Side-chain edits in an antibody Fv modelled against an EscN/YscN/HrcN family ATPase

The target was an EscN/YscN/HrcN family type III secretion system ATPase from Betaproteobacteria, possibly a single domain of it.

Target sequence: MSNLLSDFLSLLPGDPLLVGEVSSIADEIRIVTLPDGSTITAKGVAGVGQKVFVRGGVIHGIAPTLPIVEILV

Starting Fv, with the heavy chain (HC) and light chain (LC) each numbered sequentially: VH: EVKLEESGGGLVQPGGSMKLSCVASGFTSSNLRMNWVRQSPEKGLEWVAEIIDDDNKAVTYYAESVKGRFTISSDKSKRSVYLQMNNLRAEDTGIYFCSLHLGFIDYWGQGTLVTVSS VL: QAVVTQESALTTSPGETVTLTCRSSTGAVTTDHGANWVQEKPDHLFTGLIGGTTRRGPGVPARFSGSLIGDKAALTITGAQTDDEAIYFCALRYSKYWVFGGGTKLTVL

Predicted structure:
């Protein structure tokens, strides 16, 4: 079963959907560490140690507590 | 290998100014999150300033003891961070370290000594 | 402003487990304080060990671990070695600023 949401989003013009772990919090900013060890910034509500989805500098959800779901487009 | 190198320290009189530099190398992230931290015998380690320089904008934070006198800035193309220190006081004396947040930890430089004395 | 408190000194022996703690004046330390642990060796050689409360840096020996114990952040060294003799600092994040503890001098003999 393919991940249709991920495939659909990758075809749209715009920012990619990233996954990483919150490594620190600076006021309203979350520092998110990606699997390759690089870091990005994001706004949103998440705690240190939580894995998150990020697009366009915004946290879109908590992972891995979110199951991978098939979303029809 | 991640490497950081501070420079620009020295002797300065109270009320004077000084600019510190730090260059970081050995990593591939386009974003910079860097800090200045100082160490003195009287106060131990004291956080001074932070810059978070993302592709969109830079955000800065300062310790209350230096706010209004110190300015942190960066040049991402040179992987460098700077600390402009104005109206220096004796209590600003210490070894100044830069640090880089990469992955989950901070990497530290060797430090540069700042002495504020008549 | 918050104050971060650490043991001033601890003594252990090679092979023993030792735990260093980091207390916040504002209440319980949470994962959001993002506790950082840094080792200082002579002369002013600082090495980051732990960030985000529990995450070990690359190349940091597995005997170092970070956690929350009760209301405090903790650095545990399981099987201490003589070259672990150093000063250990913790730092906690409070929204717009960091606060370092006074450091714990660990003696291993």
């Amino acid at each position: 079963m393919s991940n249709l949401l991920s495939d659909f989003l990758s075809l749209l013009p715009g920012d990619p959907l990233l996954v990483g772990e919150v490594s620190s919090i600076a006021d309203e900013i979350r520092i998110v560490t990606l699997p390759d060890g690089s870091t990005i910034t994001a706004k949103g509500v998440a705690g240190v140690g939580q894995k998150v989805f990020v697009r366009g500098g915004v946290i879109h959800g908590i992972a891995p507590t979110l199951p991978i779901v098939e979303i029809l487009v | 290998e991640v490497k950081l190198e501070e420079s620009g320290g020295g002797l300065v009189q109270p009320g004077g100014s000084m600019k510190l530099s730090c260059v970081a190398s050995g990593f591939t992230s386009s974003n910079l999150r860097m800090n200045w931290v100082r160490q003195s015998p009287e106060k131990g380690l004291e956080w001074v300033a932070e810059i978070i320089d993302d592709d969109n904008k830079a955000v800065t934070y300062y310790a209350e003891s230096v706010k209004g006198r110190f300015t942190i800035s960066s040049d991402k193309s040179k992987r460098s961070v700077y600390l402009q220190m104005n109206n220096l006081r004796a209590e600003d004396t210490g070894i100044y370290f830069c640090s880089l947040h990469l992955g989950f930890i901070d990497y530290w430089g060797q430090g540069t000594l700042v002495t504020v004395s008549s | 402003q918050a104050v971060v408190t650490q043991e001033s000194a601890l003594t252990t022996s090679p092979g023993e487990t030792v735990t260093l703690t980091c207390r916040s004046s504002t209440g319980a330390v949470t994962t959001d304080h993002g506790a950082n642990w840094v080792q200082e060796k002579p002369d002013h050689l600082f090495t980051g060990l732990i960030g985000g409360t529990t995450r070990r840096g690359p190349g940091v020996p597995a005997r170092f671990s970070g956690s929350l114990i009760g209301d405090k952040a903790a650095l545990t060294i399981t099987g201490a070695q003589t070259d672990d003799e150093a000063i250990y600092f913790c730092a906690l994040r409070y929204s717009k600023y960091w606060v370092f503890g006074g450091g714990t001098k660990l003696t291993v003999l």

All structures and binding effects described here were computed, and however reasonable they seem, none was measured.

The first variant carried lysine in place of HC Ile52 and was a far poorer predicted binder than its parent, the starting design. In the parent, this CDR-H2 isoleucine rested against Ile31 on a target strand. The variant could not be placed reliably on the target. A flexible, charged side chain was probably ill suited to covering this nonpolar spot.

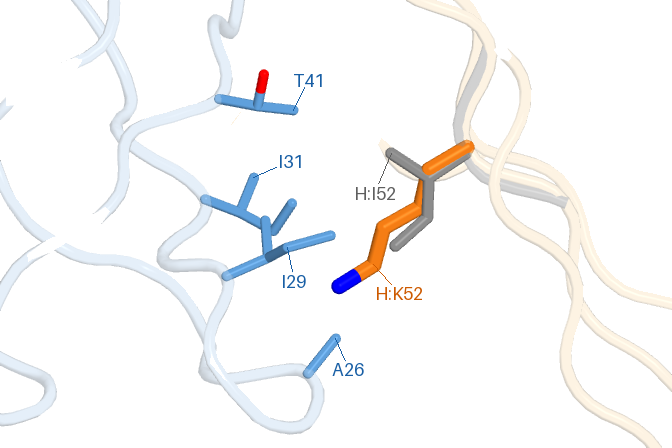
Lysine in place of HC Ile52, overlaid on the parent's pose near target Ala26, Ile29, Ile31 and Thr41, with the old side chain gray, the new one orange and target residues blue. Throughout, dashed lines are the polar contacts of just the one model drawn; the text counts only contacts that most of the models share.

Proline in place of HC Arg33 was predicted to destabilize the complex. The CDR-H1 arginine had hydrogen-bonded to target Ser24 and lain against target Ile31, whereas the variant had no dependable binding geometry. Proline may have been too short to cover Ile31, and its ring could also have strained the backbone.

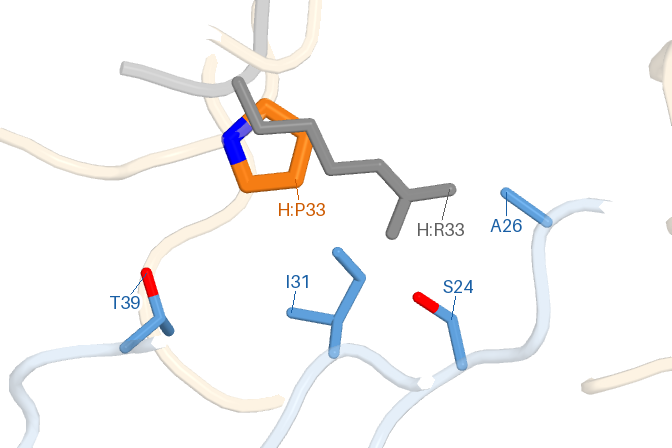
Proline in place of HC Arg33, with target Ser24, Ala26, Ile31 and Thr39.

Phenylalanine in place of HC Arg33, together with threonine in place of LC Arg93, was expected to hurt binding severely. In the parent, HC Arg33 met target Ser24 and Ile31, and LC Arg93 in CDR-L3 lay against target Ala26. The variant's position on the target was uncertain, so its contacts could not show which edit was responsible, or whether both were.

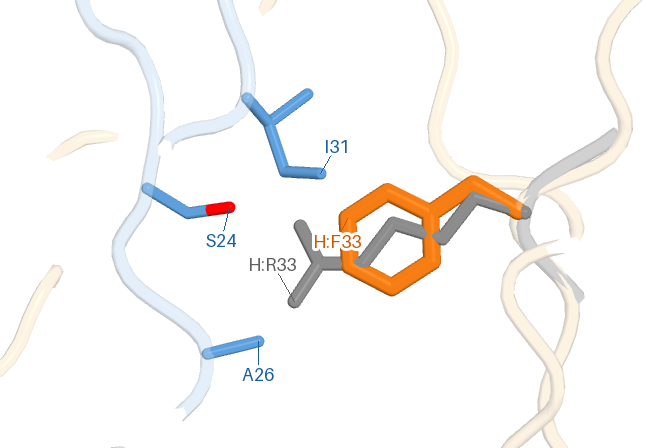
Phenylalanine in place of HC Arg33, overlaid on the parent's pose near target Ser24, Ala26 and Ile31.

With valine in place of LC Asp32, the Fv was a much poorer predicted binder. This CDR-L1 aspartate had sat against target Ile25 and hydrogen-bonded to the backbone of Val48 in a target loop. No reliable arrangement emerged for the variant. Valine cannot accept a hydrogen bond through its side chain, and nonpolar surface near Ile25 apparently did not compensate.

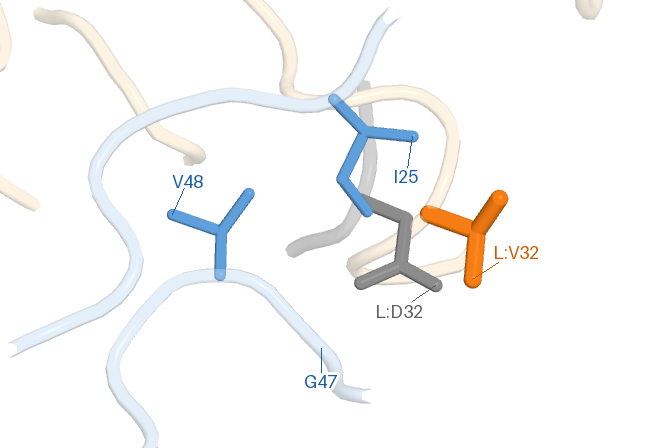
Valine in place of LC Asp32, with target Ile25, Gly47 and Val48.

The next variant combined leucine in place of HC Ser29 with serine in place of LC Asp32, a pair predicted to destabilize the complex. HC Ser29 in CDR-H1 had contacted target Ser38, while LC Asp32 had linked target Ile25 and Val48. The new contacts could not be established. Serine, shorter than aspartate and uncharged, may have been a poor partner for the Val48 backbone, but the bulkier leucine could also have contributed.

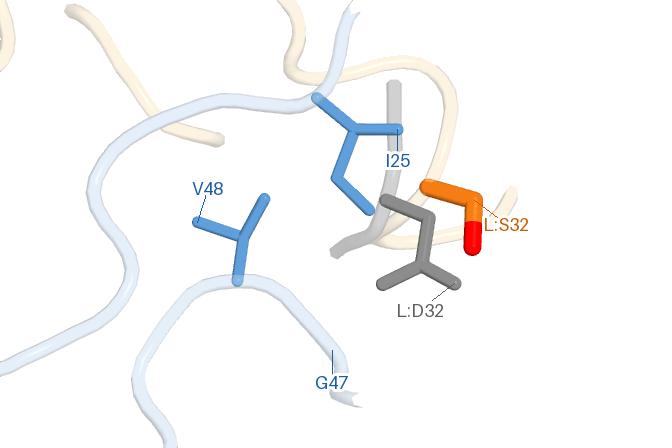
Serine in place of LC Asp32, with target Ile25, Gly47 and Val48.

Arginine in place of HC Ile52 and phenylalanine in place of HC Leu102 together gave a far poorer predicted binder. Ile52 had covered target Ile31, whereas Leu102 in CDR-H3 had only grazed target Gly37. The variant lacked a well-defined position on the target. The result resembled that of lysine at HC position 52, consistent with charge being unwelcome there, although crowding by the phenylalanine could not be excluded.

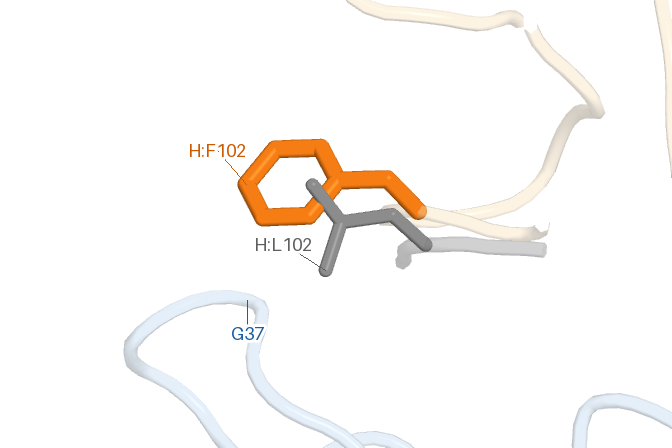
Phenylalanine in place of HC Leu102, overlaid on the parent's pose near target Gly37.

A variant with serine in place of HC Gly103 and tryptophan in place of LC Asp32 was expected to hurt binding. The backbone of Gly103 in CDR-H3 had hydrogen-bonded to target Thr33 and to the backbone of target Gly37. Such a close approach may leave little room for a side chain, while tryptophan removed the carboxylate that had bonded to target Val48. The modelled complex was too uncertain to distinguish these explanations.

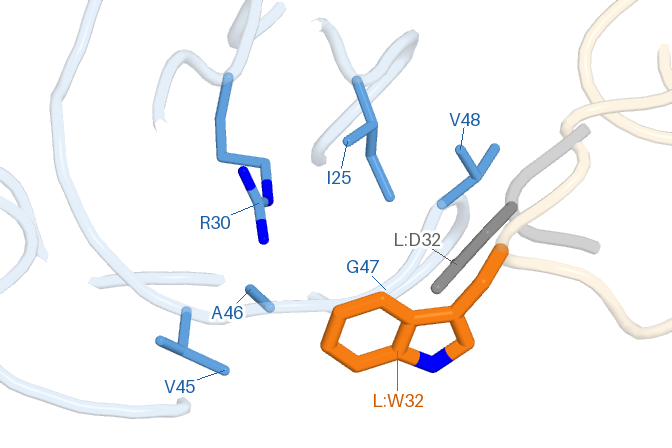
Tryptophan in place of LC Asp32, with target Ile25, Arg30, Val45, Ala46, Gly47 and Val48.

Asparagine in place of HC Ile52 made a poorer predicted binder. The nonpolar contact with target Ile31 gave way to an unresolved binding geometry. Asparagine is neutral and near isoleucine in size, so polarity itself seemed unfavorable here, though less costly than the long, charged lysine.

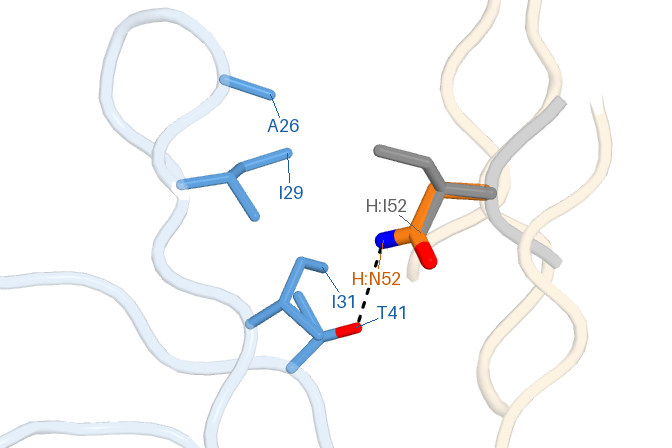
Asparagine in place of HC Ile52, with target Ala26, Ile29, Ile31 and Thr41.

Valine in place of HC Met34 and glutamate in place of HC Asp55 were jointly predicted to stabilize the complex. Neither position, in CDR-H1 and CDR-H2 respectively, touched the target consistently before or after the edits, so the contacts did not explain the gain. An effect on loop shape was possible, but could not be assigned to either edit. This variant became the parent.

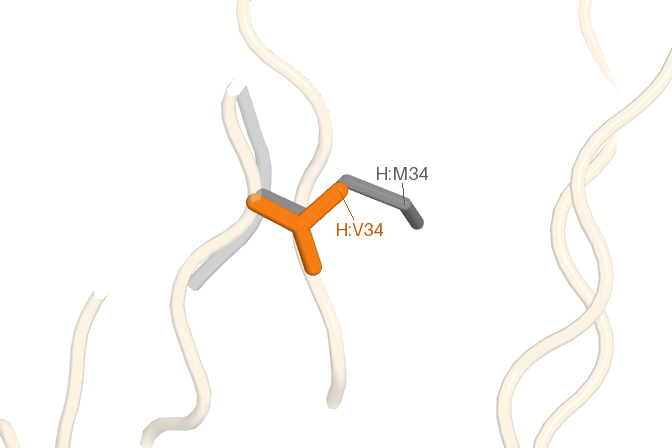
Valine in place of HC Met34, with no target residue near enough to be drawn.

Isoleucine in place of HC Leu102 left predicted binding essentially unchanged. In this parent the leucine brushed target Gly37, Ser38 and Thr39, while the isoleucine brushed only Gly37. HC His101 lost its hydrogen bond to target Ser23, and HC Gly103 and Phe104 lost their contacts with target Thr33. Meanwhile, HC Tyr61 gained contact with target Ala26, and LC Arg93 and Ser95 gained hydrogen bonds to the backbones of target Ile25 and Asp27, respectively. These shifts may have offset one another, and the edit was not kept.

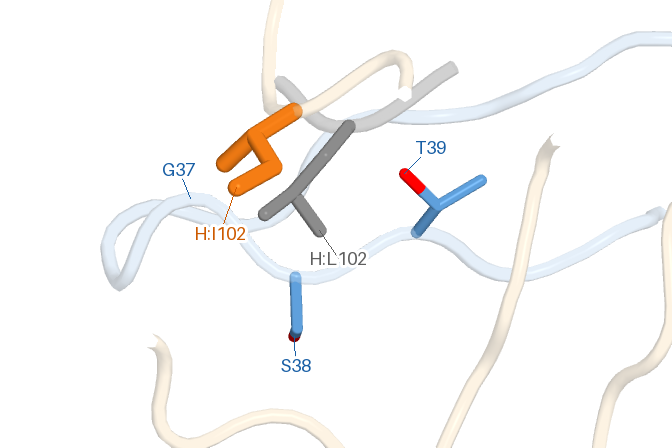
Isoleucine in place of HC Leu102, with target Gly37, Ser38 and Thr39.

Methionine in place of HC Phe104 was expected to hurt. Both side chains lay against target Glu21, Ser23 and Thr33, and LC Arg93 even gained a hydrogen bond to the backbone of target Ile25. The contacts alone therefore did not account for the loss. A flat, rigid ring may have covered this strand surface better than a flexible chain.

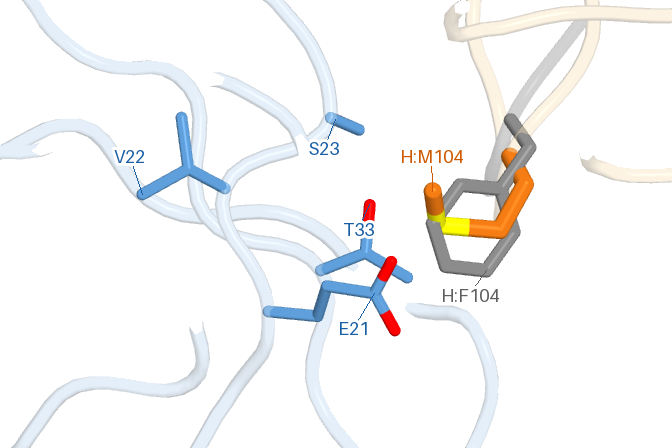
Methionine in place of HC Phe104, with target Glu21, Val22, Ser23 and Thr33.

Threonine in place of HC Gly103, combined with isoleucine in place of HC Phe104, was predicted to destabilize the complex greatly. The parent's glycine had bonded through its backbone to target Thr33 and Gly37, and its phenylalanine had covered target Glu21, Ser23 and Thr33. The variant could not be positioned with confidence. Adjacent beta-branched residues may have distorted CDR-H3 while removing its aromatic surface, though their separate effects were unknown.

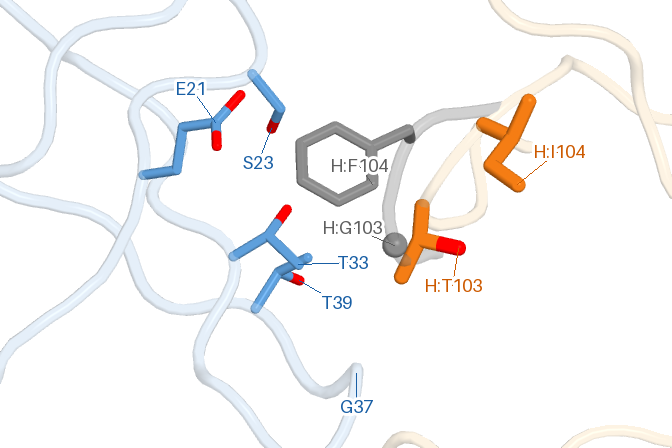
Threonine in place of HC Gly103 and isoleucine in place of HC Phe104, with target Glu21, Ser23, Thr33, Gly37 and Thr39.

With proline in place of LC Arg55, the variant was neither a better nor a poorer predicted binder. The CDR-L2 arginine had formed a salt bridge with target Glu21, and proline made no lasting contact. At target Ser23, HC His101 gained a close contact and HC Gly103 a backbone hydrogen bond. Either these compensated or the salt bridge had contributed little. The parent was retained.

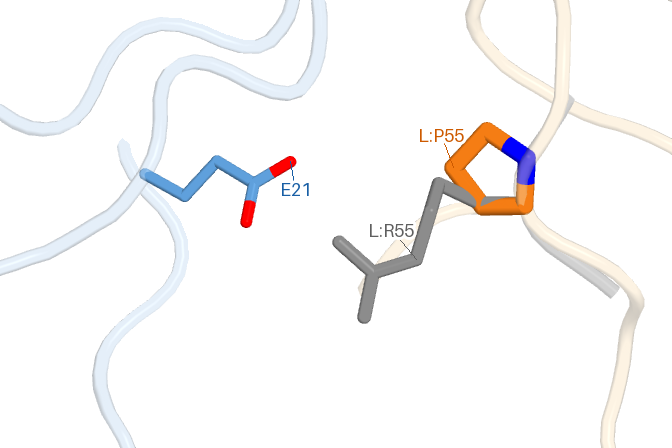
Proline in place of LC Arg55, with target Glu21.

Alanine in place of HC Lys57 was expected to help. The CDR-H2 lysine had stood close to the like charge of target Lys43, whereas alanine settled against target Thr41. Neighboring HC Asn56 gained a hydrogen bond to the Thr41 backbone and a contact with target Gly57, although HC Ser29 lost touch with target Ser38. Relief of the repulsion probably let the loop fit more closely. The edit was carried forward into a new parent.

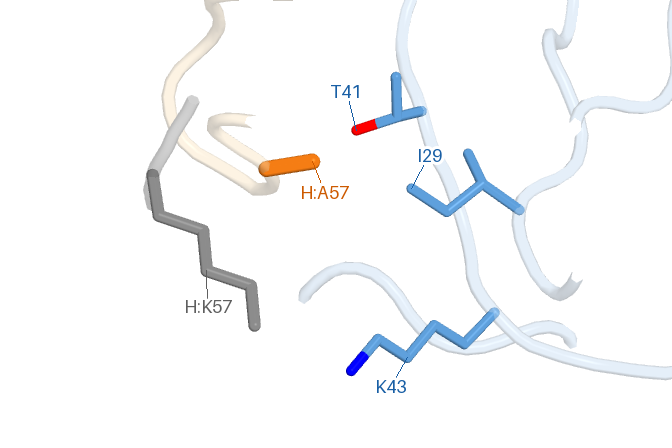
Alanine in place of HC Lys57, with target Ile29, Thr41 and Lys43.

Proline in place of LC Asp32, paired with lysine in place of LC Arg55, produced a much poorer predicted binder. Lysine preserved the salt bridge with target Glu21. Proline, however, lost the hydrogen bond to the backbone of target Val48 and only skimmed target Ile25. This made the proline the likelier cause, in line with the valine result at that position, although neither edit was tested alone.

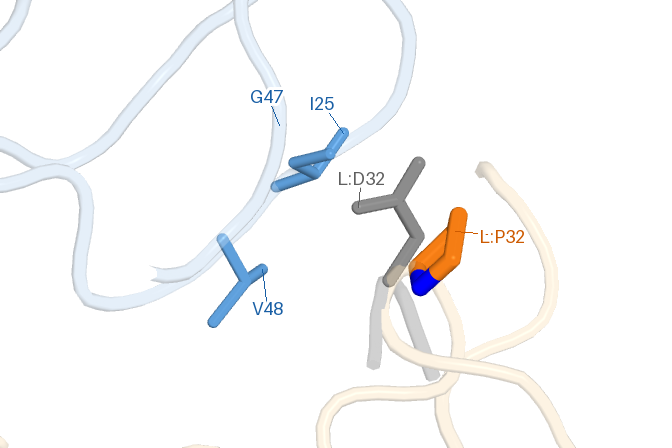
Proline in place of LC Asp32, with target Ile25, Gly47 and Val48.

Phenylalanine in place of HC Arg33, this time as a single edit, was predicted to stabilize the complex. The ring gave up arginine's hydrogen bond to target Ser24, but kept the contact with target Ile31 and extended across Thr39, Ile40 and Thr41. HC Gly103 gained a backbone hydrogen bond to target Thr39, while HC Asn56 lost its bond to the Thr41 backbone. Broader nonpolar coverage of these strands probably outweighed the losses, and the edit was kept. The earlier variant with this phenylalanine had also carried LC Thr93 and lacked HC Val34, Glu55 and Ala57, so either difference could explain its poor predicted binding.

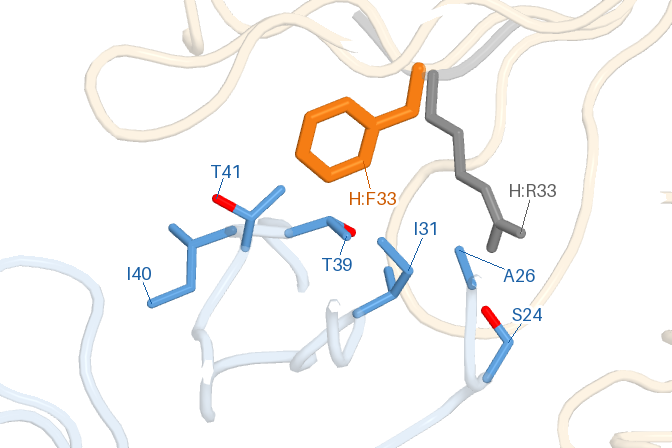
Phenylalanine in place of HC Arg33, with target Ser24, Ala26, Ile31, Thr39, Ile40 and Thr41.

This last variant was the best overall, differing from the start by HC Phe33, Val34, Glu55 and Ala57. It was a far better predicted binder than the starting design, although its interface was modelled with only moderate confidence.

Final Fv sequence: VH: EVKLEESGGGLVQPGGSMKLSCVASGFTSSNLFVNWVRQSPEKGLEWVAEIIDDENAAVTYYAESVKGRFTISSDKSKRSVYLQMNNLRAEDTGIYFCSLHLGFIDYWGQGTLVTVSS VL: QAVVTQESALTTSPGETVTLTCRSSTGAVTTDHGANWVQEKPDHLFTGLIGGTTRRGPGVPARFSGSLIGDKAALTITGAQTDDEAIYFCALRYSKYWVFGGGTKLTVL

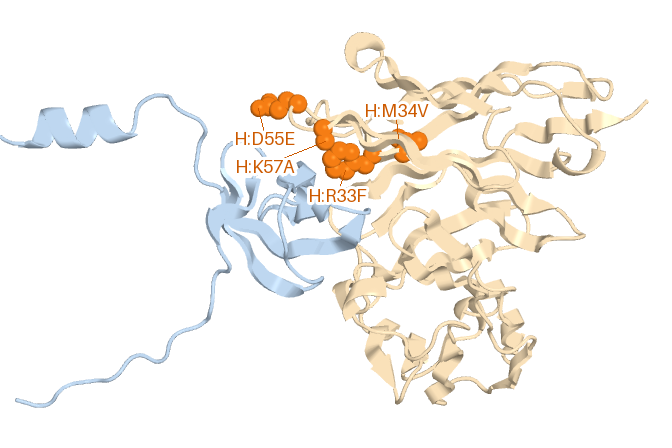
The whole final complex, with the target pale blue, the binder pale orange and side chains that differ from the start shown as orange spheres.

The predictions favored nonpolar coverage of the target's strands: isoleucine at HC 52 against Ile31, phenylalanine at HC 33 across Ile31 and Thr39 to Thr41 (in the final background), and phenylalanine at HC 104 over Glu21, Ser23 and Thr33. They also favored aspartate at LC 32 to bond with the target's Val48 backbone, and a small, neutral side chain at HC 57 near target Lys43. Glycine at HC 103 appeared worth keeping for its backbone bonds, although it was only replaced alongside other edits. HC Val34 and Glu55 were favored as a pair, for reasons the contacts did not reveal. HC 102 tolerated isoleucine, and the salt bridge from LC 55 to target Glu21 seemed dispensable. The predictions argued against polar or charged residues at HC 52, proline at HC 33, positive charge beside target Lys43, and removal of either the HC 104 ring or the LC 32 carboxylate.